Scientist: The target is an archaeal thioredoxin: MERLTGADFDGTKLSRDGTLAVTFSAKWCPYCRDFMAKFKTAELSVEKAMGDVTDEESALWDDFKLEVVPTLVLFRDGEAVWRRDGARHVGLNGADIDALRAAL

The starting binder is a nanobody, numbered sequentially along its chain: QVQLQESGGGLEQAGDSLRLSCAASGLTSDDYGSGWFRQAPGKEREFVAYINPYDGSTYYTNSVKGRFTISRDNAKNTVYLQMNSLKPEDTAVYYCARIDPWTRFRKTEDYDYWGQGTQVTVSS

Computed backbone of the complex, before any changes:
């Protein structure tokens, strides 16, 4: 699974074409580790990536107004077109992947 | 019921060292990140140091880097702040705090539990 950083974005625009499902994730977050295990193995018709926000000073936190991690975003041709924020003290789960599939 | 209690504050001279402790009760601390904040008279509470509960990585505000060290002893459910080379501008009430690590750790409003604070005074 590809790892993206702030260098891959201009504000909220992803610097590439195509359709990509991105989970914004931090290594210090247990909810992220639990969800990434599911997201990594999920069968999706689109490519998957990790938006790495382990660095608390990453511009991605402010640019995407990330209040919590993990946060799941669908990009089409560099534009964010669908988003799921993790629930406080819960994160994301398989139902959120199902919701992503429905949005594809 | 979660309680955090700081101890070890006092009056020091510039250049001295001091170690603060923060004992927790009612919290299974393995899943919570630990922060130290400080508040000088008339100023807002500001971030000092953080230690991640999983990989032990540490973060510091720039004015204390190289002088302060945050550490933890999970067996004692205690977090420490070792403060070396103290300066008068370190004078403040020091607070320990715990955060569920689902968000950034520098913002006071995101912390779930706070101690009562311990005064550190550094004279020139």
């Amino acid at each position: 699974m590809e790892r993206l950083t702030g260098a891959d974005f201009d504000g909220t625009k992803l610097s590439r074409d195509g359709t990509l499902a991105v989970t914004f994730s931090a290594k210090w977050c247990p909810y992220c580790r639990d969800f990434m295990a599911k997201f990594k193995t999920a069968e999706l018709s689109v490519e998957k990536a990790m938006g790495d926000v382990t660095d608390e000073e990453s511009a991605l936190w402010d640019d995407f107004k990330l209040e919590v991690v993990p946060t799941l975003v669908l990009f089409r041709d560099g534009e964010a077109v669908w988003r799921r924020d993790g629930a406080r003290h819960v994160g994301l789960n398989g139902a959120d992947i199902d919701a992503l599939r429905a949005a594809l | 019921q979660v309680q955090l209690q700081e101890s070890g504050g006092g009056l020091e001279q510039a250049g001295d060292s001091l170690r603060l402790s923060c004992a927790a009760s009612g919290l299974t601390s393995d899943d919570y990140g630990s922060g130290w904040f400080r508040q000088a008279p008339g100023k807002e509470r500001e971030f000092v140091a953080y230690i991640n509960p999983y990989d032990g990585s540490t973060y510091y505000t720039n004015s204390v880097k190289g002088r302060f060290t945050i550490s933890r002893d999970n067996a004692k459910n205690t977090v420490y702040l070792q403060m070396n080379s103290l300066k008068p501008e370190d004078t403040a009430v020091y607070y320990c705090a715990r955060i569920d690590p689902w968000t950034r750790f520098r913002k006071t409003e995101d912390y779930d539990y706070w101690g009562q604070g311990t005064q550190v005074t550094v004279s020139s």

Colleague: All the structures and outcomes here are a model's predictions, plausible but untested by experiment.

Scientist: The first trial is Arg104Tyr, in the binder's CDR3 loop. How does it fare?

Colleague: It scores below the starting design. Arg104 lies against the target's Glu56 and Trp61 and forms a salt bridge with its Asp62. Tyrosine removes a positive charge from this acidic patch, which may explain the drop, but the variant has no reliable pose to show new contacts.

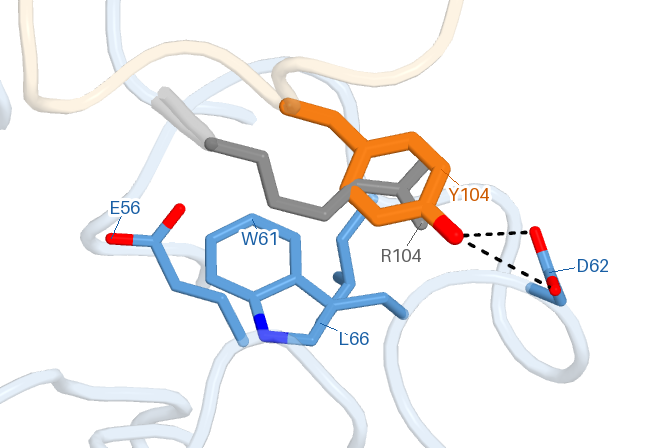
Arg104Tyr beside target Glu56, Trp61 and Asp62, with the old side chain gray, the new one orange and target residues blue. Throughout, dashed lines are the polar contacts of just the one model drawn; some don't hold up in repeat predictions, and the text doesn't count them.

Scientist: What about Thr103Asn, next door?

Colleague: The modelled interface deteriorates. Thr103 hydrogen-bonds to the backbone of target Glu67. Asparagine is also polar, but its different reach may not suit that bond. Where this variant sits is uncertain.

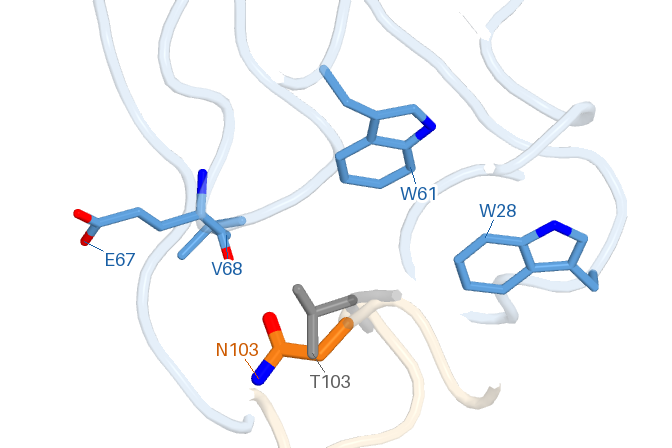
Thr103Asn near target Trp28, Glu67 and Val68.

Scientist: And Arg104Ser?

Colleague: That scores far below the start. No dependable pose emerges, but serine is neutral and probably too short to replace arginine against target Trp61 and Asp62.

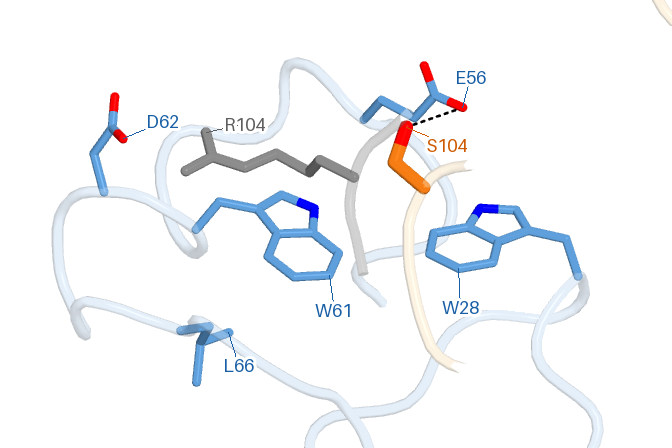
Arg104Ser near target Glu56, Trp61 and Asp62.

Scientist: What does Arg106Phe do, further along CDR3?

Colleague: It scores below the start. Arg106 has no consistent contact with the target in this design, and the variant cannot be placed with confidence, so the contacts don't explain the loss.

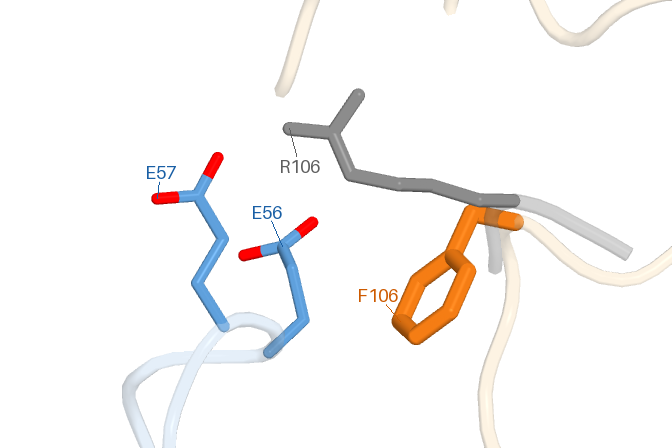
Arg106Phe near target Glu56 and Glu57.

Scientist: How does Arg104Phe compare?

Colleague: The modelled interface deteriorates sharply, leaving the pose unresolved. A phenyl ring could in principle lie against target Trp61, but it offers the nearby acids neither charge nor hydrogen bonds. With tyrosine and serine also falling short, the site seems to prefer length and a polar tip together.

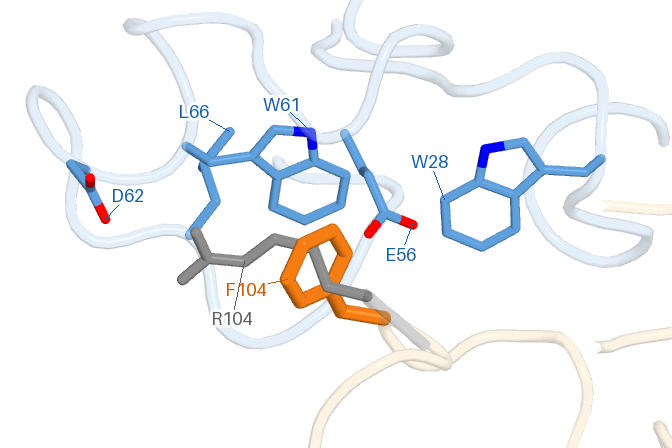
Arg104Phe near target Glu56, Trp61 and Asp62.

Scientist: What happens with Asn52Trp, in CDR2?

Colleague: It scores below the start, which remains the running best. Asn52 only grazes target Trp28. There may be too little room for a bulky indole, though the variant's placement is too uncertain to tell.

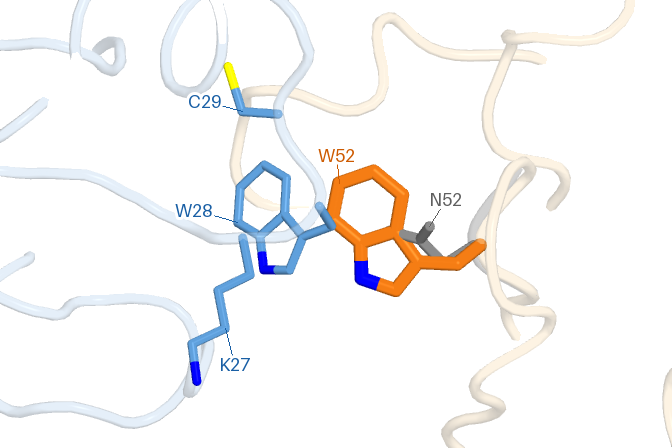
Asn52Trp laid onto the earlier design's pose, near target Lys27, Trp28 and Cys29.

Scientist: And Trp102Arg, back in CDR3?

Colleague: The modelled interface improves, making this the running best. Trp102 rests against target Tyr31, Val68 and Arg88, with a backbone-to-backbone hydrogen bond to Val69. Arginine keeps all that, adds close contact with target Cys29, Val69, His89, Val90 and Gly91, and hydrogen-bonds to the backbone of Ala87. Its flexible chain probably follows this surface better than a rigid ring, with a tip suited to backbone oxygens.

Elsewhere, binder Pro101 gains contact with target Tyr31, while binder Asp100 loses its contact and hydrogen bond there. Binder Phe105 also stops leaning on target Glu56.

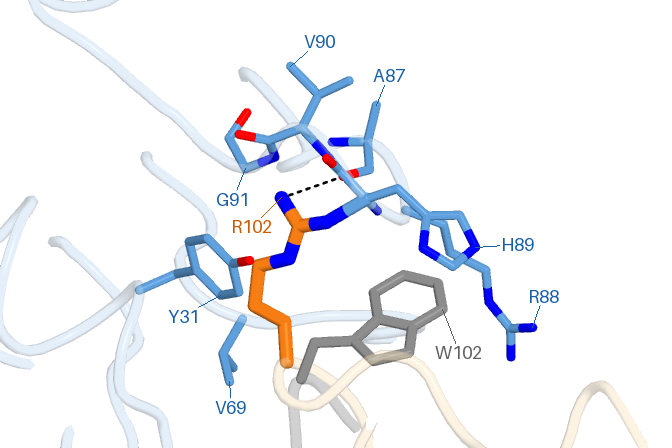
Trp102Arg among target Tyr31, Val69, Ala87, Arg88 and His89.

Scientist: On that design, what comes of Thr103Tyr + Arg106Lys + Asp112Leu, all in CDR3?

Colleague: The combination scores far above the running best, and all three mutations carry forward. Thr103 by now only brushes the target, whereas tyrosine settles against its Glu67 and Val68. Arg106 has come to engage target Glu56, and lysine keeps the contact and backbone hydrogen bond but drops the salt bridge. Leu112 gives up aspartate's salt bridge to target Arg88 and finds no steady partner.

Binder Tyr32 gains a hydrogen bond to that Arg88, while Arg102 loses its bond to target Ala87 and Arg104 its bridge to target Asp62. The new ring's broader contact may outweigh these losses, but this trial cannot credit any single mutation.

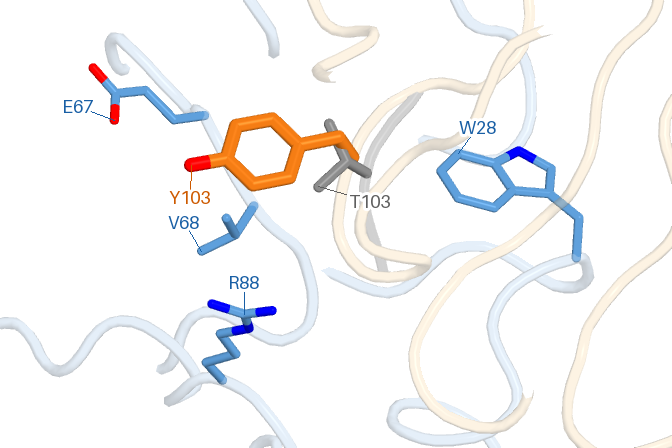
Thr103Tyr near target Glu67, Val68 and Arg88.

Scientist: What is the effect of Tyr103Asp?

Colleague: It scores far below the running best and yields no trustworthy pose. Aspartate removes the ring that covers target Glu67 and Val68, and its negative charge may also repel the glutamate.

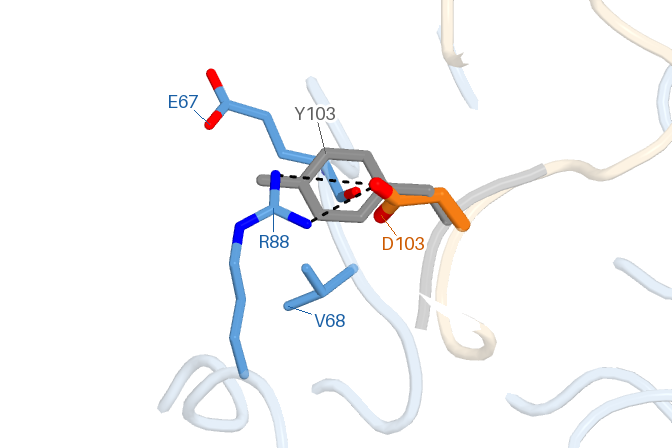
Tyr103Asp near target Glu67, Val68 and Arg88.

Scientist: How about Asp31Thr, in the binder's CDR1?

Colleague: The modelled interface deteriorates. Asp31 sits against target His89, which threonine hardly reaches. The carboxylate may suit the histidine better than a neutral, branched side chain does.

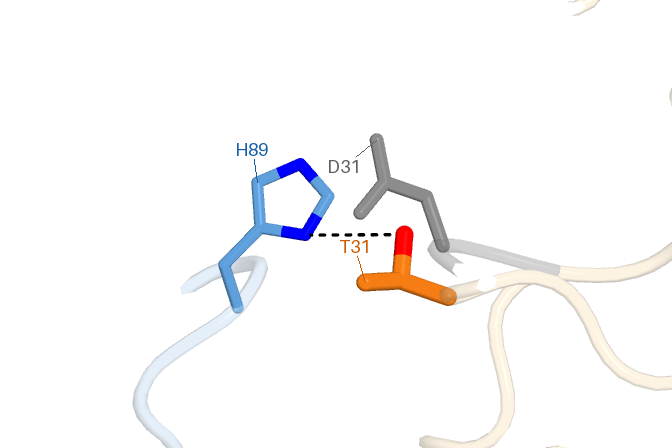
Asp31Thr beside target His89.

Scientist: And Tyr59Pro, in CDR2?

Colleague: This one scores below the running best. Tyr59 leans on target Trp28, and proline makes no lasting contact. Losing that aromatic pairing is a likely cause, though proline may also strain the binder's backbone.

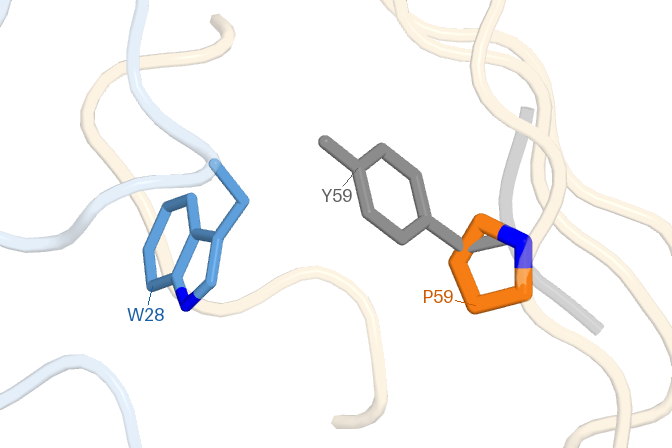
Tyr59Pro beside target Trp28.

Scientist: Where does Tyr103Val land?

Colleague: It scores far below the running best. Valine merely skims target Trp28, Glu67 and Val68, so being hydrophobic seems insufficient without tyrosine's reach. The salt bridge from binder Arg104 to target Asp62 returns but does not make up the difference.

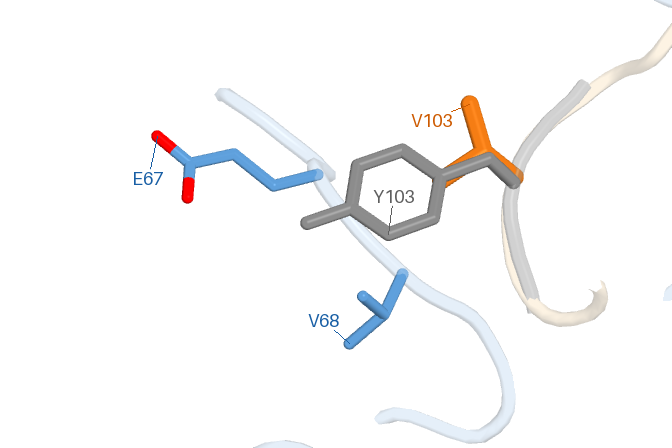
Tyr103Val near target Glu67 and Val68.

Scientist: What about Asn52Gln + Tyr54His + Asp100Tyr, across CDR2 and CDR3?

Colleague: The modelled interface deteriorates greatly. In the running best, Asn52 and Tyr54 meet target Pro30, Tyr54 also touches and hydrogen-bonds to target Tyr31, and Asp100 forms a salt bridge with target Arg88. The mutations remove that negative charge and reshape the surface facing Pro30. Either could hurt, and there is no clear pose to help separate them.

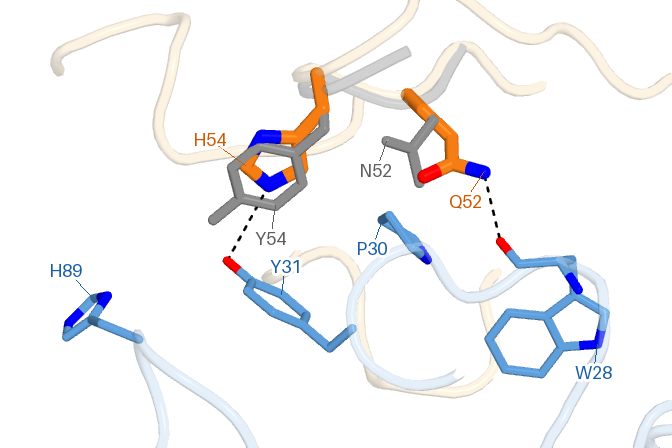
Tyr54His and Asn52Gln near target Trp28, Pro30 and Tyr31.

Scientist: How does Asp31Asn do?

Colleague: It scores below the running best. Asparagine keeps the contact with target His89, so contacts alone don't explain it. Both this mutation and threonine remove a negative charge, which suggests that the charge matters.

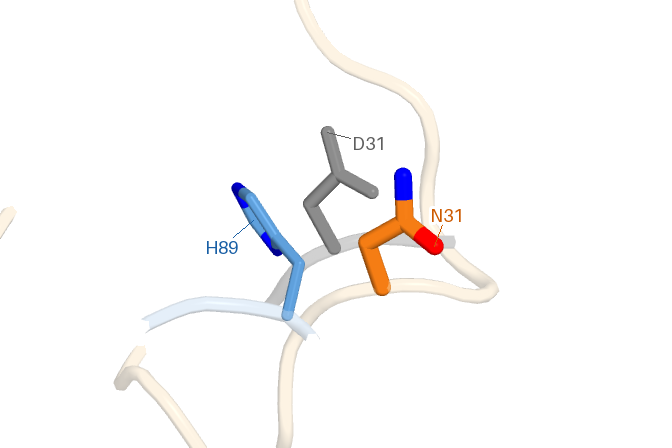
Asp31Asn beside target His89.

Scientist: And Tyr32Asp + Arg102His + Lys107Thr, in CDR1 and CDR3?

Colleague: Together they score far below the running best, with no settled pose. Before the change, Tyr32 lies against target Arg88 and hydrogen-bonds to it. Arg102 nestles among target Tyr31, Val68, Ala87 and Arg88, bonding to the backbones of Val69 and Gly86, and Lys107 makes a salt bridge with target Glu57. Each replacement is shorter and may fail to reach these partners, but their separate costs are unknown.

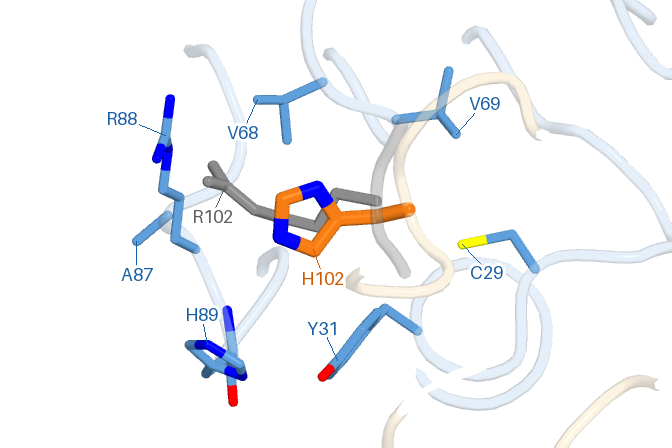
Arg102His among target Tyr31, Val68, Val69, Ala87 and Arg88.

Scientist: What follows from Asn52Leu + Asp55Tyr + Arg104Tyr?

Colleague: The modelled interface deteriorates severely. Leu52 keeps contact with target Pro30 and adds Trp28. In CDR2, Tyr55 trades a salt bridge with target Arg33 for contact with Pro30 and Arg33 and a hydrogen bond to Asp34. Tyr104 still meets target Trp28 and hydrogen-bonds to Glu56, but loses Trp61.

Binder Pro53 and Pro101 now touch target Pro30 in place of Tyr54. Binder Asp100 loses its bridge to target Arg88, and Phe105 its backbone bond to target Glu56. The added nonpolar contact apparently cannot repay the lost charge pairs and displaced neighbours.

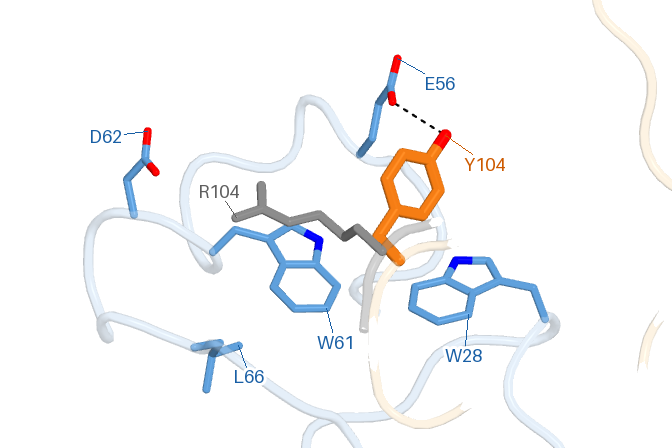
Arg104Tyr near target Trp28, Glu56 and Trp61.

Scientist: What does Tyr103Gly do?

Colleague: It scores far below the running best. With no side chain, glycine makes only glancing contact with target Trp28 and Glu67. Binder Arg102 regains its bond to target Ala87 and Arg104 its bridge to Asp62, but Arg104 loses target Trp28 and its bond to the Glu56 backbone. The tyrosine may therefore help position the loop as well as cover the target.

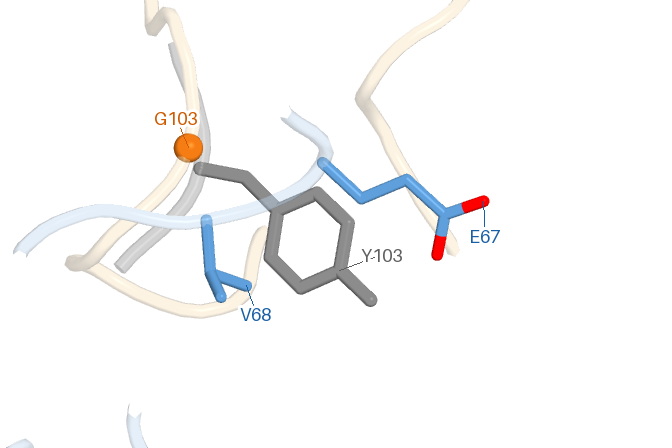
Tyr103Gly near target Glu67 and Val68.

Scientist: How about Tyr59Ser + Arg102Thr + Tyr103Leu?

Colleague: The modelled interface deteriorates by a wide margin. Ser59 loses target Trp28. Thr102 keeps target Tyr31, Val68 and the backbone bond to Val69, but no longer reaches Gly86, Ala87 or Arg88. Leu103 touches target Val68 and Arg88, leaving Glu67.

Binder Tyr32 and Asp100 lose their hydrogen bond and salt bridge to target Arg88, though Asp100 now rests against it and both pick up His89. Binder Asn52 also leaves target Pro30. The smaller side chains probably fill the site less well, although none is tested alone.

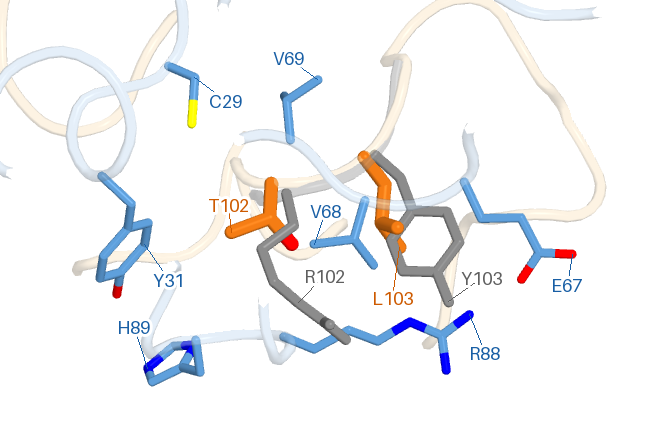
Arg102Thr and Tyr103Leu near target Tyr31, Glu67, Val68, Val69 and Arg88.

Scientist: And Asn52Asp + Tyr54Arg + Asp100Trp?

Colleague: That scores far below the running best, and its placement is unreliable. It puts charges where Asn52 and Tyr54 meet the target's nonpolar Pro30, removes the ring beside target Tyr31, and takes away the acid paired with target Arg88. Any of these could contribute.

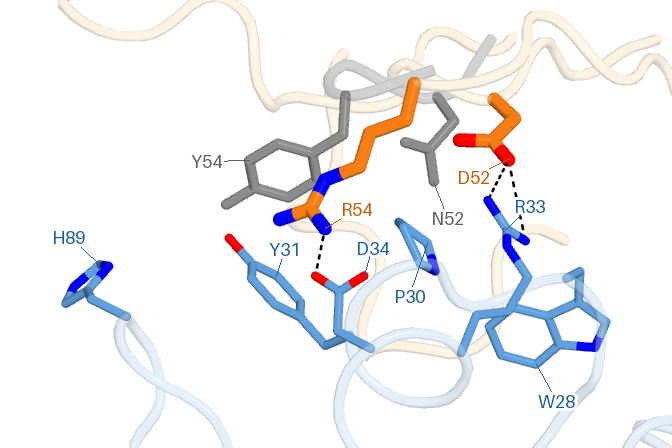
Tyr54Arg and Asn52Asp near target Pro30, Tyr31 and Arg33.

Scientist: Which design is best overall?

Colleague: The one carrying Trp102Arg + Thr103Tyr + Arg106Lys + Asp112Leu. It scores far above the start, and its interface is predicted with moderate confidence.

Its sequence is: QVQLQESGGGLEQAGDSLRLSCAASGLTSDDYGSGWFRQAPGKEREFVAYINPYDGSTYYTNSVKGRFTISRDNAKNTVYLQMNSLKPEDTAVYYCARIDPRYRFKKTEDYLYWGQGTQVTVSS

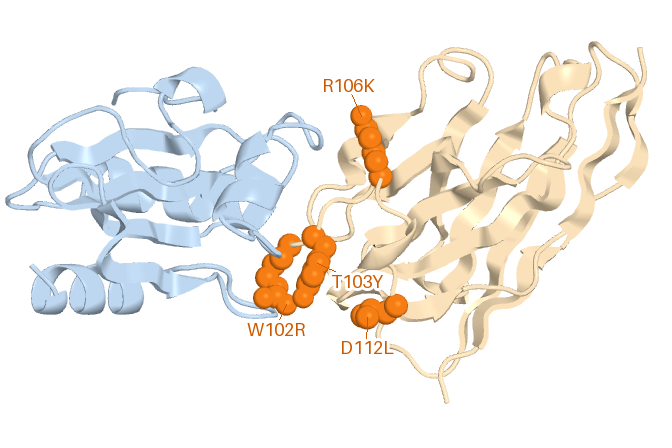
The final complex, with the target pale blue, the binder pale orange and side chains that differ from the start as orange spheres.

Scientist: So what does this target want from a binder?

Colleague: The predictions favor an interface centred on CDR3. At binder position 102, they prefer a long arginine that pairs with the backbone of target Val69 and reaches the loop from Gly86 to Arg88. At 103, they prefer a tyrosine across target Glu67 and Val68. At 104, arginine suits the patch of target Trp28, Glu56 and Trp61, although the best design does without its salt bridge to Asp62. The backbones of binder Phe105 and Lys106 bond to target Glu56.

Around that core, the favored design has tyrosines at 32, 54 and 59, facing target Arg88, Tyr31 and Trp28 respectively, a small Asn52 beside target Pro30, and an acidic Asp31 beside target His89. Binder Asp55, Asp100 and Lys107 pair with target Arg33, Arg88 and Glu57, though the evidence for those pairs comes only from combined mutations.

The predictions argue against small or acidic residues at 103, aromatics or serine at 104, tryptophan at 52, proline at 59 and losing the charge at 31. They also suggest judging each new contact by what it displaces, since even a regained salt bridge does not compensate for losing the ring at 103.